Reading the binding site of a MIP18 family-like protein from a nanobody's side

The residue to look at first on this target is a tryptophan in a loop, followed directly by an aspartate and a proline. It offers a broad aromatic surface, and three residues of the nanobody's CDR2 gather on it in the starting design. The target is a MIP18 family-like domain-containing protein from Chloroflexota, and the stretch used here may be one domain of it. Structures and binding effects alike are computed, the latter from how a model rates the interface; nothing is measured.

Target sequence: MEQVKTEDGLREALRAVIDPEIGMNVVELGLIRGIEIEPDRGHIIMIMTTPFCPYAPALLEQSRRTSQEYLGVPTTIEMGLEMWDPSMMEEGAADDWGLF
Starting nanobody sequence: QVQLVESGGGSVQAGGSLRLSCAASGSLSEFFLLGWYRQAPGKQRELVAAILLDRYTKYADFVKGRFTISRDNAKNTVYLQMNSLKPEDTAVYYCKAMRVDSDSPGRPYAYWGQGTQVTVSS

In silico complex, binder last:
């Protein structure tokens, strides 16, 4: 029986992807803004902590690849239009790293 | 190795002002977080103000517009302008800076100053 792939499982896989500017993972930073999972494809919407981030192409591709490895189906990614704000971090993540 | 040295503390009457400075031995541009924290005797250290990614500022609720954090990259110095001081603001104030460790990519590291005393009398 195939393992059920879930949004929560995908987010857990994506915690391996680290934003090199802050040293926190893309999930705890709140950079994953949308997840669509279909039987034959996946799609991710992701943002960056800063505009014009020089690491954006690499971070997007790493996130797409990690998501595809978890989902086991062709997976695409796009950069969302939301402006990142520290309030988008997971509850408690800023405290866990001593940011505030 | 980064060293942070606070200055500008002292004693003032309630309603007075002080400007704290934090001089860094290295470049401030390397830090994704710069902040001020305080600790009164018998209490936990608490956030006062911070700058994240040179763009986002956060102030503790008790600040209520009285304090302003700023930075001068040319002087490698972080400031805390403290106005309308209250006796409740009496504490040791610490400077904090965080950056990603170059020897261990992906891991943030915090540097702290030794603190400067602020005493506000009635």
């Amino acid at each position: 029986m195939e393992q059920v792939k879930t949004e929560d499982g995908l987010r857990e896989a994506l915690r391996a992807v680290i934003d090199p500017e802050i040293g926190m993972n893309v999930v705890e930073l709140g950079l994953i803004r949308g997840i669509e999972i279909e039987p034959d494809r996946g799609h991710i919407i992701m943002i960056m902590t800063t505009p014009f981030c020089p690491y954006a192409p690499a971070l997007l591709e790493q996130s797409r690849r990690t998501s595809q490895e978890y989902l086991g189906v062709p997976t695409t990614i796009e950069m969302g239009l939301e402006m990142w704000d520290p309030s988008m971090m997971e509850e408690g993540a800023a405290d866990d790293w001593g940011l505030f | 190795q980064v060293q942070l040295v606070e200055s500008g503390g002292g004693s003032v009457q309630a309603g007075g002002s002080l400007r704290l400075s934090c001089a860094a031995s290295g470049s401030l541009s390397e830090f994704f977080l710069l902040g001020w924290y305080r600790q009164a005797p018998g209490k936990q250290r608490e956030l006062v103000a911070a700058i994240l990614l040179d763009r986002y500022t956060k102030y503790a609720d008790f600040v209520k517009g009285r304090f302003t954090i700023s930075r001068d990259n040319a002087k490698n110095t972080v400031y805390l302008q403290m106005n309308s001081l209250k006796p409740e603001d009496t504490a040791v104030y610490y400077c904090k800076a965080m950056r990603v460790d170059s020897d261990s990519p992906g891991r943030p590291y915090a540097y702290w100053g030794q603190g400067t005393q602020v005493t506000v009398s009635s």

Numbering runs sequentially along each chain, so nanobody positions don't follow a standard antibody scheme. The tryptophan is the target's Trp84, with Asp85 and Pro86 beside it. The nanobody's Leu52, Leu53 and Tyr56 pack against it. A second patch lies near the target's C-terminal end, where Trp97, Gly98, Leu99 and Phe100 meet CDR1, CDR3 and some framework residues. Between them the target presents Ile22 and Gly23, plus a loop with Thr49, Thr50 and Pro51. The site is largely greasy and aromatic, with acidic residues such as Glu21, Asp85 and Asp96 mixed in. Each variant below is compared with the best design so far, which at the outset is the starting design.

1. The first variant is P108E, late in CDR3. Pro108 packs on the target's Gly23 and Trp97, so the mutation swaps a compact, rigid, nonpolar residue for a longer, negatively charged one. It is predicted to be deleterious, and the starting design stays the best. Glu108 keeps Gly23 but loses Trp97. Elsewhere Lys96 and Met98 pick up contacts with Trp97, while Phe32 lets go of Leu99. A likely reason is that a charged side chain gains little beside glycine and tryptophan.

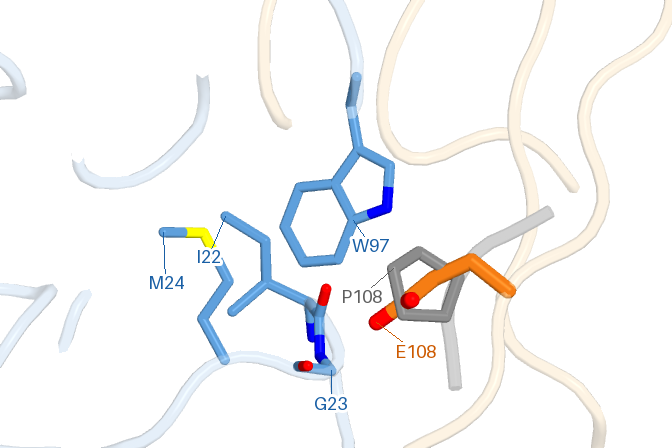
Close-up of P108E, with the old side chain in gray, the new one in orange and the target's Ile22, Gly23, Met24 and Trp97 in blue. The close-ups each come from a single predicted structure, whose polar contacts are dashed; the text follows the consensus of the predictions, so the two can differ.

2. Next is M98R, also in CDR3. Met98 lies against the target's Leu99, a contact between two flexible, nonpolar side chains. Arginine is long and flexible too, but it carries a positive charge. The calculation strongly disfavors the mutation, and it is dropped. The model can't place this complex with any confidence, so there are no new contacts to interpret. The probable problem is putting a charge where a greasy side chain had met leucine.

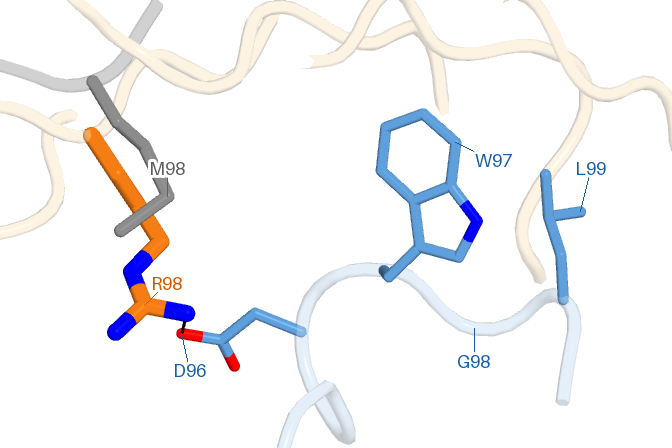
Close-up of M98R with the target's Asp96, Trp97, Gly98 and Leu99.

3. R55G moves to CDR2. Arg55 packs on the target's Pro51, laying the nonpolar part of a long side chain against a proline. Glycine has no side chain at all. Predicted affinity is much lower, so Arg55 stays. The modelled complex loses its reliable placement, and no replacement contacts can be read from it. The simplest inference is that the arginine's reach toward this loop matters and glycine can't supply it.

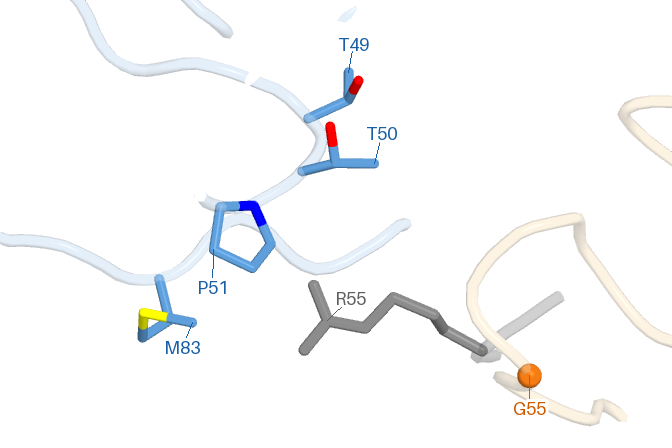
Close-up of R55G, laid onto the earlier design's pose, with the target's Thr49, Thr50, Pro51 and Met83.

4. Y56F also falls in CDR2. Tyr56 packs on Trp84 and Pro86, and its side chain hydrogen-bonds to the backbone of Trp84. Phenylalanine keeps the ring and gives up the hydroxyl, and with it that hydrogen bond. The mutation is predicted to improve binding, so this variant becomes the best design so far. Phe56 still packs on Trp84 and Pro86 and now touches Asp85 as well. Nearby, Arg55 trades its Pro51 contact for a side-chain hydrogen bond to the backbone of Thr49. Perhaps the aromatic ring does most of the work here, and the hydroxyl is dispensable.

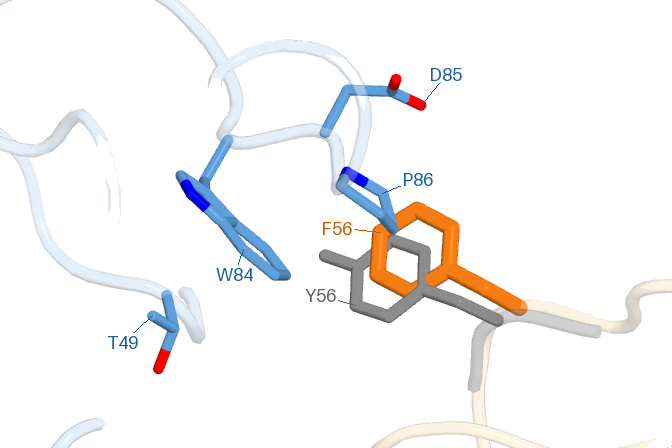
Close-up of Y56F with the target's Thr49, Trp84, Asp85 and Pro86.

5. The same position is mutated again with F56Q. Phe56 now packs on Trp84, Asp85 and Pro86; glutamine would put a flexible, polar amide there in place of the ring. The modelled interaction becomes much weaker, and Phe56 is kept. No dependable arrangement of the two proteins emerges. Losing the aromatic, nonpolar surface that faced tryptophan and proline is the likely cause.

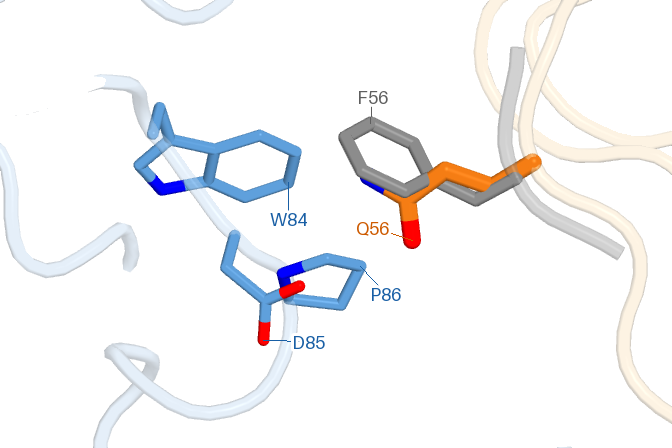
Close-up of F56Q, laid onto the earlier design's pose, with the target's Trp84, Asp85 and Pro86.

6. L53N changes a neighbor in CDR2. Leu53 sits among the target's Ile22, Thr50 and Trp84, bridging the middle of the site and the tryptophan. Asparagine is similar in size but polar. The calculation disfavors it by a wide margin, and the best design so far is unchanged. The predicted complex is too uncertain to give contacts for Asn53. Its polarity is a reasonable suspect, since isoleucine and tryptophan offer mostly nonpolar surface.

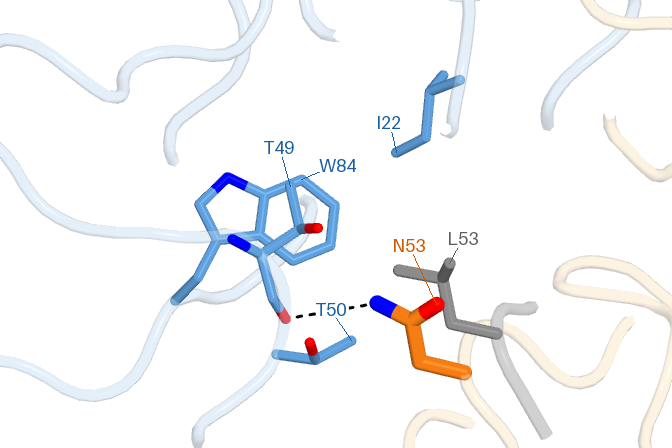
Close-up of L53N with the target's Ile22, Thr49, Thr50 and Trp84.

7. F56N returns to the position facing Trp84, Asp85 and Pro86. Asparagine is polar like glutamine, but shorter. This variant is predicted to be strongly deleterious, so Phe56 remains. Again the model reaches no firm placement. Both amides remove the ring, and that shared loss could account for both results.

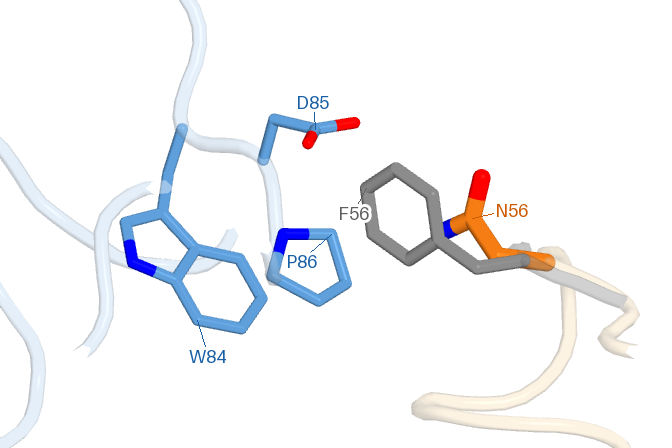
Close-up of F56N, laid onto the earlier design's pose, with the target's Trp84, Asp85 and Pro86.

8. F32V is in CDR1. In the best design so far, Phe32 packs on the target's Ile22 and Trp97. Valine is also nonpolar, but smaller and without a ring. The mutation is predicted to impair binding, and it isn't carried forward. Val32 holds on to Ile22 but no longer reaches Trp97, while Leu52 gains a contact with Leu99. The smaller side chain probably leaves too little surface to cover both partners.

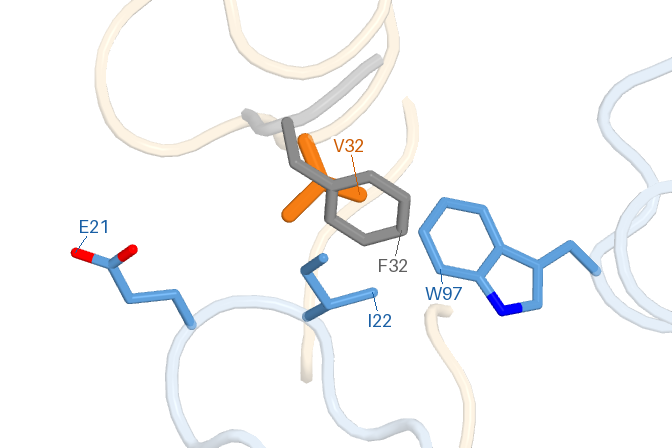
Close-up of F32V with the target's Glu21, Ile22 and Trp97.

9. L53W tests bulk where L53N tested polarity. Leu53 still contacts Ile22, Thr50 and Trp84, and tryptophan would bring a much larger aromatic side chain to the same spot. Predicted affinity drops sharply, so the leucine stays. The complex can't be positioned with confidence, which leaves the new contacts unknown. One plausible reading is that the space beside these three residues doesn't easily admit so large a group.

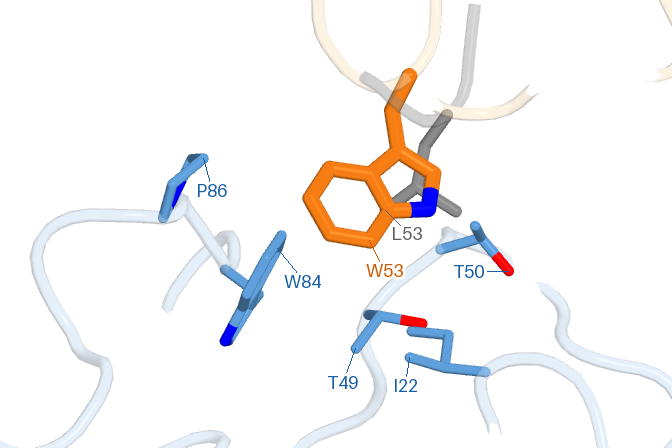
Close-up of L53W with the target's Ile22, Thr49, Thr50, Trp84 and Pro86.

10. V100A is a small trim in CDR3. Val100 packs on the target's Ile22, and alanine keeps the nonpolar character with less bulk. The variant is favored by the calculation and becomes the best design so far, now carrying Y56F/V100A. Ala100 itself makes only marginal contact with Pro20, Glu21, Ile22 and Gly23. Around it, Arg55 packs on Pro51 again, Met98 reaches Asp96, and Gly106 forms a backbone-to-backbone hydrogen bond with Gly23, while Pro108 leaves Gly23. The smaller side chain may let the neighboring parts settle better, though the contacts don't prove it.

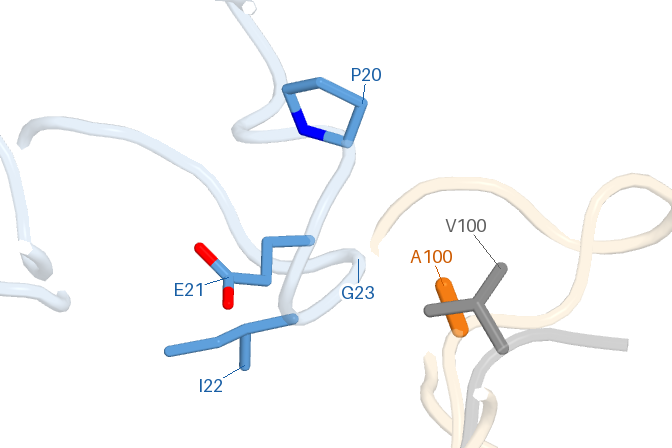
Close-up of V100A with the target's Pro20, Glu21, Ile22 and Gly23.

11. L53F offers a ring smaller than tryptophan's. Leu53 now packs on Glu21, Ile22, Thr50 and Trp84. The modelled interaction gets weaker, and Leu53 is retained. Phe53 does find partners: it keeps Ile22, Thr50 and Trp84, gives up Glu21, and adds Thr49 and Trp97. Meanwhile Leu52 loses both Trp84 and Pro86, and Leu33 loses Leu99. The added bulk may gain its own contacts at its neighbors' expense.

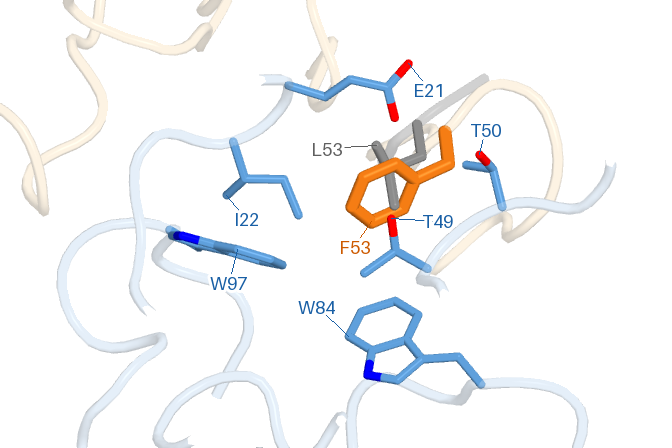
Close-up of L53F with the target's Glu21, Ile22, Thr49, Thr50, Trp84 and Trp97.

12. F32D revisits CDR1, where Phe32 covers Ile22 and Trp97. Aspartate is small and negatively charged. Binding is predicted to suffer badly, and the mutation is discarded. The model offers no placement firm enough to interpret. Aspartate removes the nonpolar surface and adds a charge that neither isoleucine nor tryptophan is likely to repay, with the target's acidic Glu21 close by.

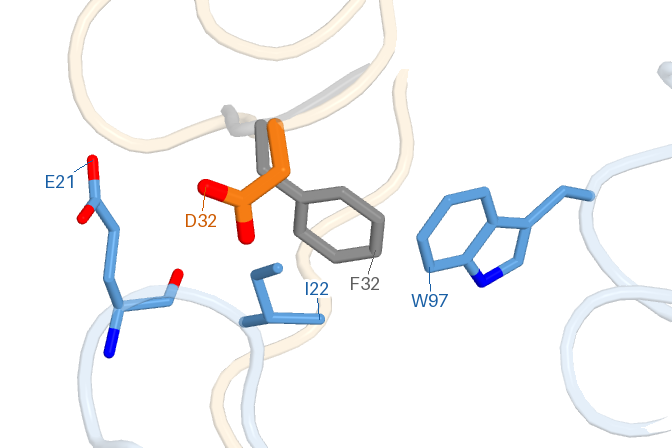
Close-up of F32D, laid onto the earlier design's pose, with the target's Glu21, Ile22 and Trp97.

13. L33E is the next position along CDR1. Leu33 packs on Trp97 and Leu99, and glutamate would replace its greasy side chain with a charged one. The calculation disfavors this heavily, leaving the best design so far as it was. Glu33 still touches Leu99 but loses Trp97. Tyr37 shifts its side-chain hydrogen bond from the backbone of Trp97 to that of Gly98, and Leu47 loses Leu99. A negative charge in this nonpolar patch is the likely cost.

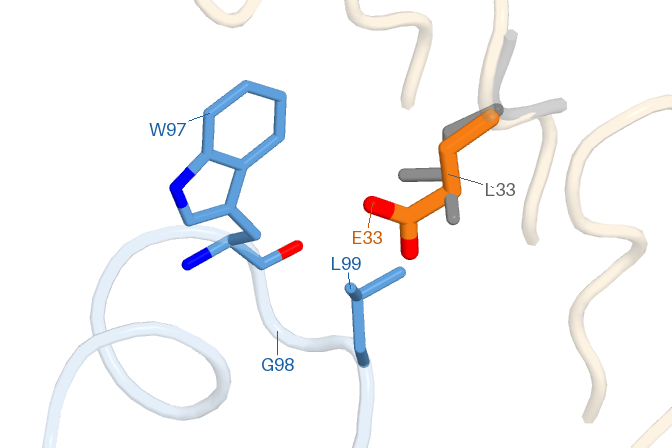
Close-up of L33E with the target's Trp97, Gly98 and Leu99.

14. P108F goes back to late CDR3. Pro108 now packs on the target's Met24, and phenylalanine would be larger, flatter and aromatic while staying nonpolar. This mutation is predicted to be highly deleterious, so the proline stays. No trustworthy complex comes out of the model. Since phenylalanine is nonpolar, polarity can't be the explanation; its extra size might be.

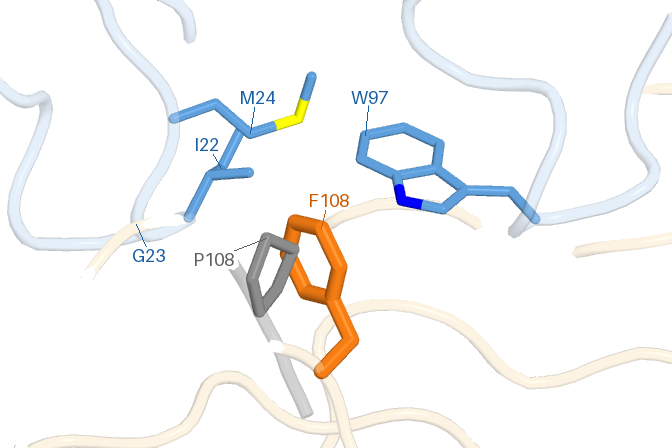
Close-up of P108F with the target's Ile22, Gly23, Met24 and Trp97.

15. A50K is at the start of CDR2. Ala50 is small and only grazes the target's Leu99. Lysine brings a long chain with a positive charge. Predicted affinity is far lower, and Ala50 remains. Yet Lys50 makes more contacts than alanine did: it packs on Leu99 and Phe100, and its side chain hydrogen-bonds to the backbone of Leu99. In exchange, Phe32 and Leu33 both lose Trp97, as does the hydrogen bond from Tyr37. The long side chain probably disturbs a well-packed patch.

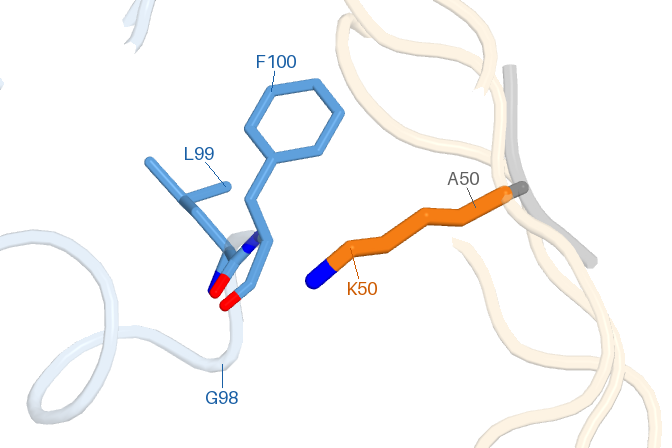
Close-up of A50K with the target's Gly98, Leu99 and Phe100.

16. M98F returns to the CDR3 methionine, which now packs on Asp96 and Trp97. Phenylalanine is nonpolar too, but more rigid and aromatic. The variant is predicted to bind much more weakly, and Met98 is kept. Phe98 holds Trp97 but loses Asp96. Lys96 also loses its side-chain hydrogen bond to the backbone of Asp96, and Arg55 loses Pro51. These losses fit the direction of the result, but don't clearly explain its size.

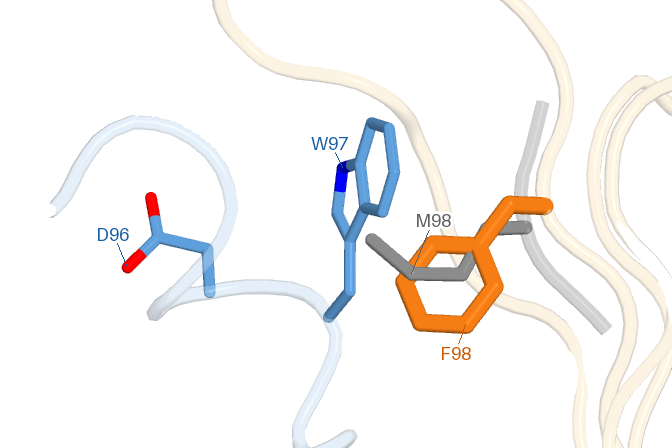
Close-up of M98F with the target's Asp96 and Trp97.

The best design overall is therefore the starting nanobody with Y56F/V100A, and its predicted affinity is much higher than that of the start. Each mutation was favored when it was added, V100A in the presence of Y56F.

Final nanobody sequence: QVQLVESGGGSVQAGGSLRLSCAASGSLSEFFLLGWYRQAPGKQRELVAAILLDRFTKYADFVKGRFTISRDNAKNTVYLQMNSLKPEDTAVYYCKAMRADSDSPGRPYAYWGQGTQVTVSS

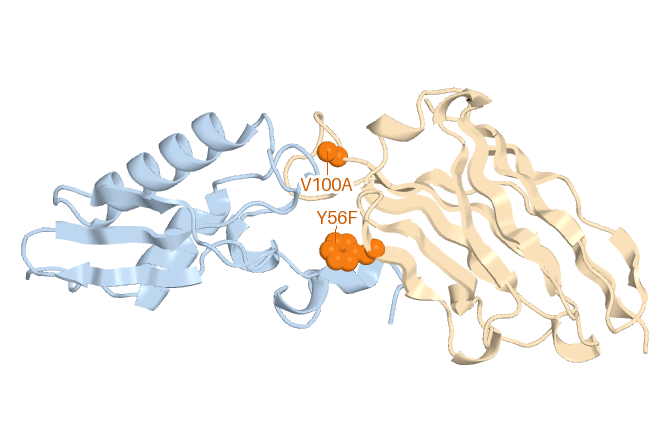
The whole final complex, with the target in pale blue, the nanobody in pale orange and the side chains that differ from the start as orange spheres.

What does this target want from a binder? For the Trp84 and Pro86 surface, the predictions favor an aromatic residue at position 56: phenylalanine beats tyrosine, and both amides fail badly. Next to it, position 53 favors leucine. Polar asparagine and the larger phenylalanine and tryptophan all lose, so it seems to need a nonpolar side chain of moderate size. Arg55 reaches the Thr49 and Pro51 loop, and removing its side chain is costly in the model, though only glycine was tried.

Around Trp97 and Leu99, the predictions favor nonpolar residues in CDR1. Phe32 does better than either valine or aspartate, and Leu33 does better than glutamate. Methionine at 98 outperforms both arginine and phenylalanine, which suggests that being nonpolar isn't enough and that shape or flexibility counts too. Small residues suit positions 50 and 100, on the evidence of one mutation each. Pro108 is preferred to both a charged and a bulky aromatic replacement. Tyr37 and Lys96 hydrogen-bond to the target's backbone near Trp97 in the final model, but neither was mutated, so their importance is untested.

The things to avoid are charges within the greasy patches, polar amides facing Trp84, and extra bulk where the fit is already close. A count of new contacts is a poor guide by itself: Lys50 and Phe53 both gain partners, and both are predicted to weaken binding, as neighboring residues lose theirs.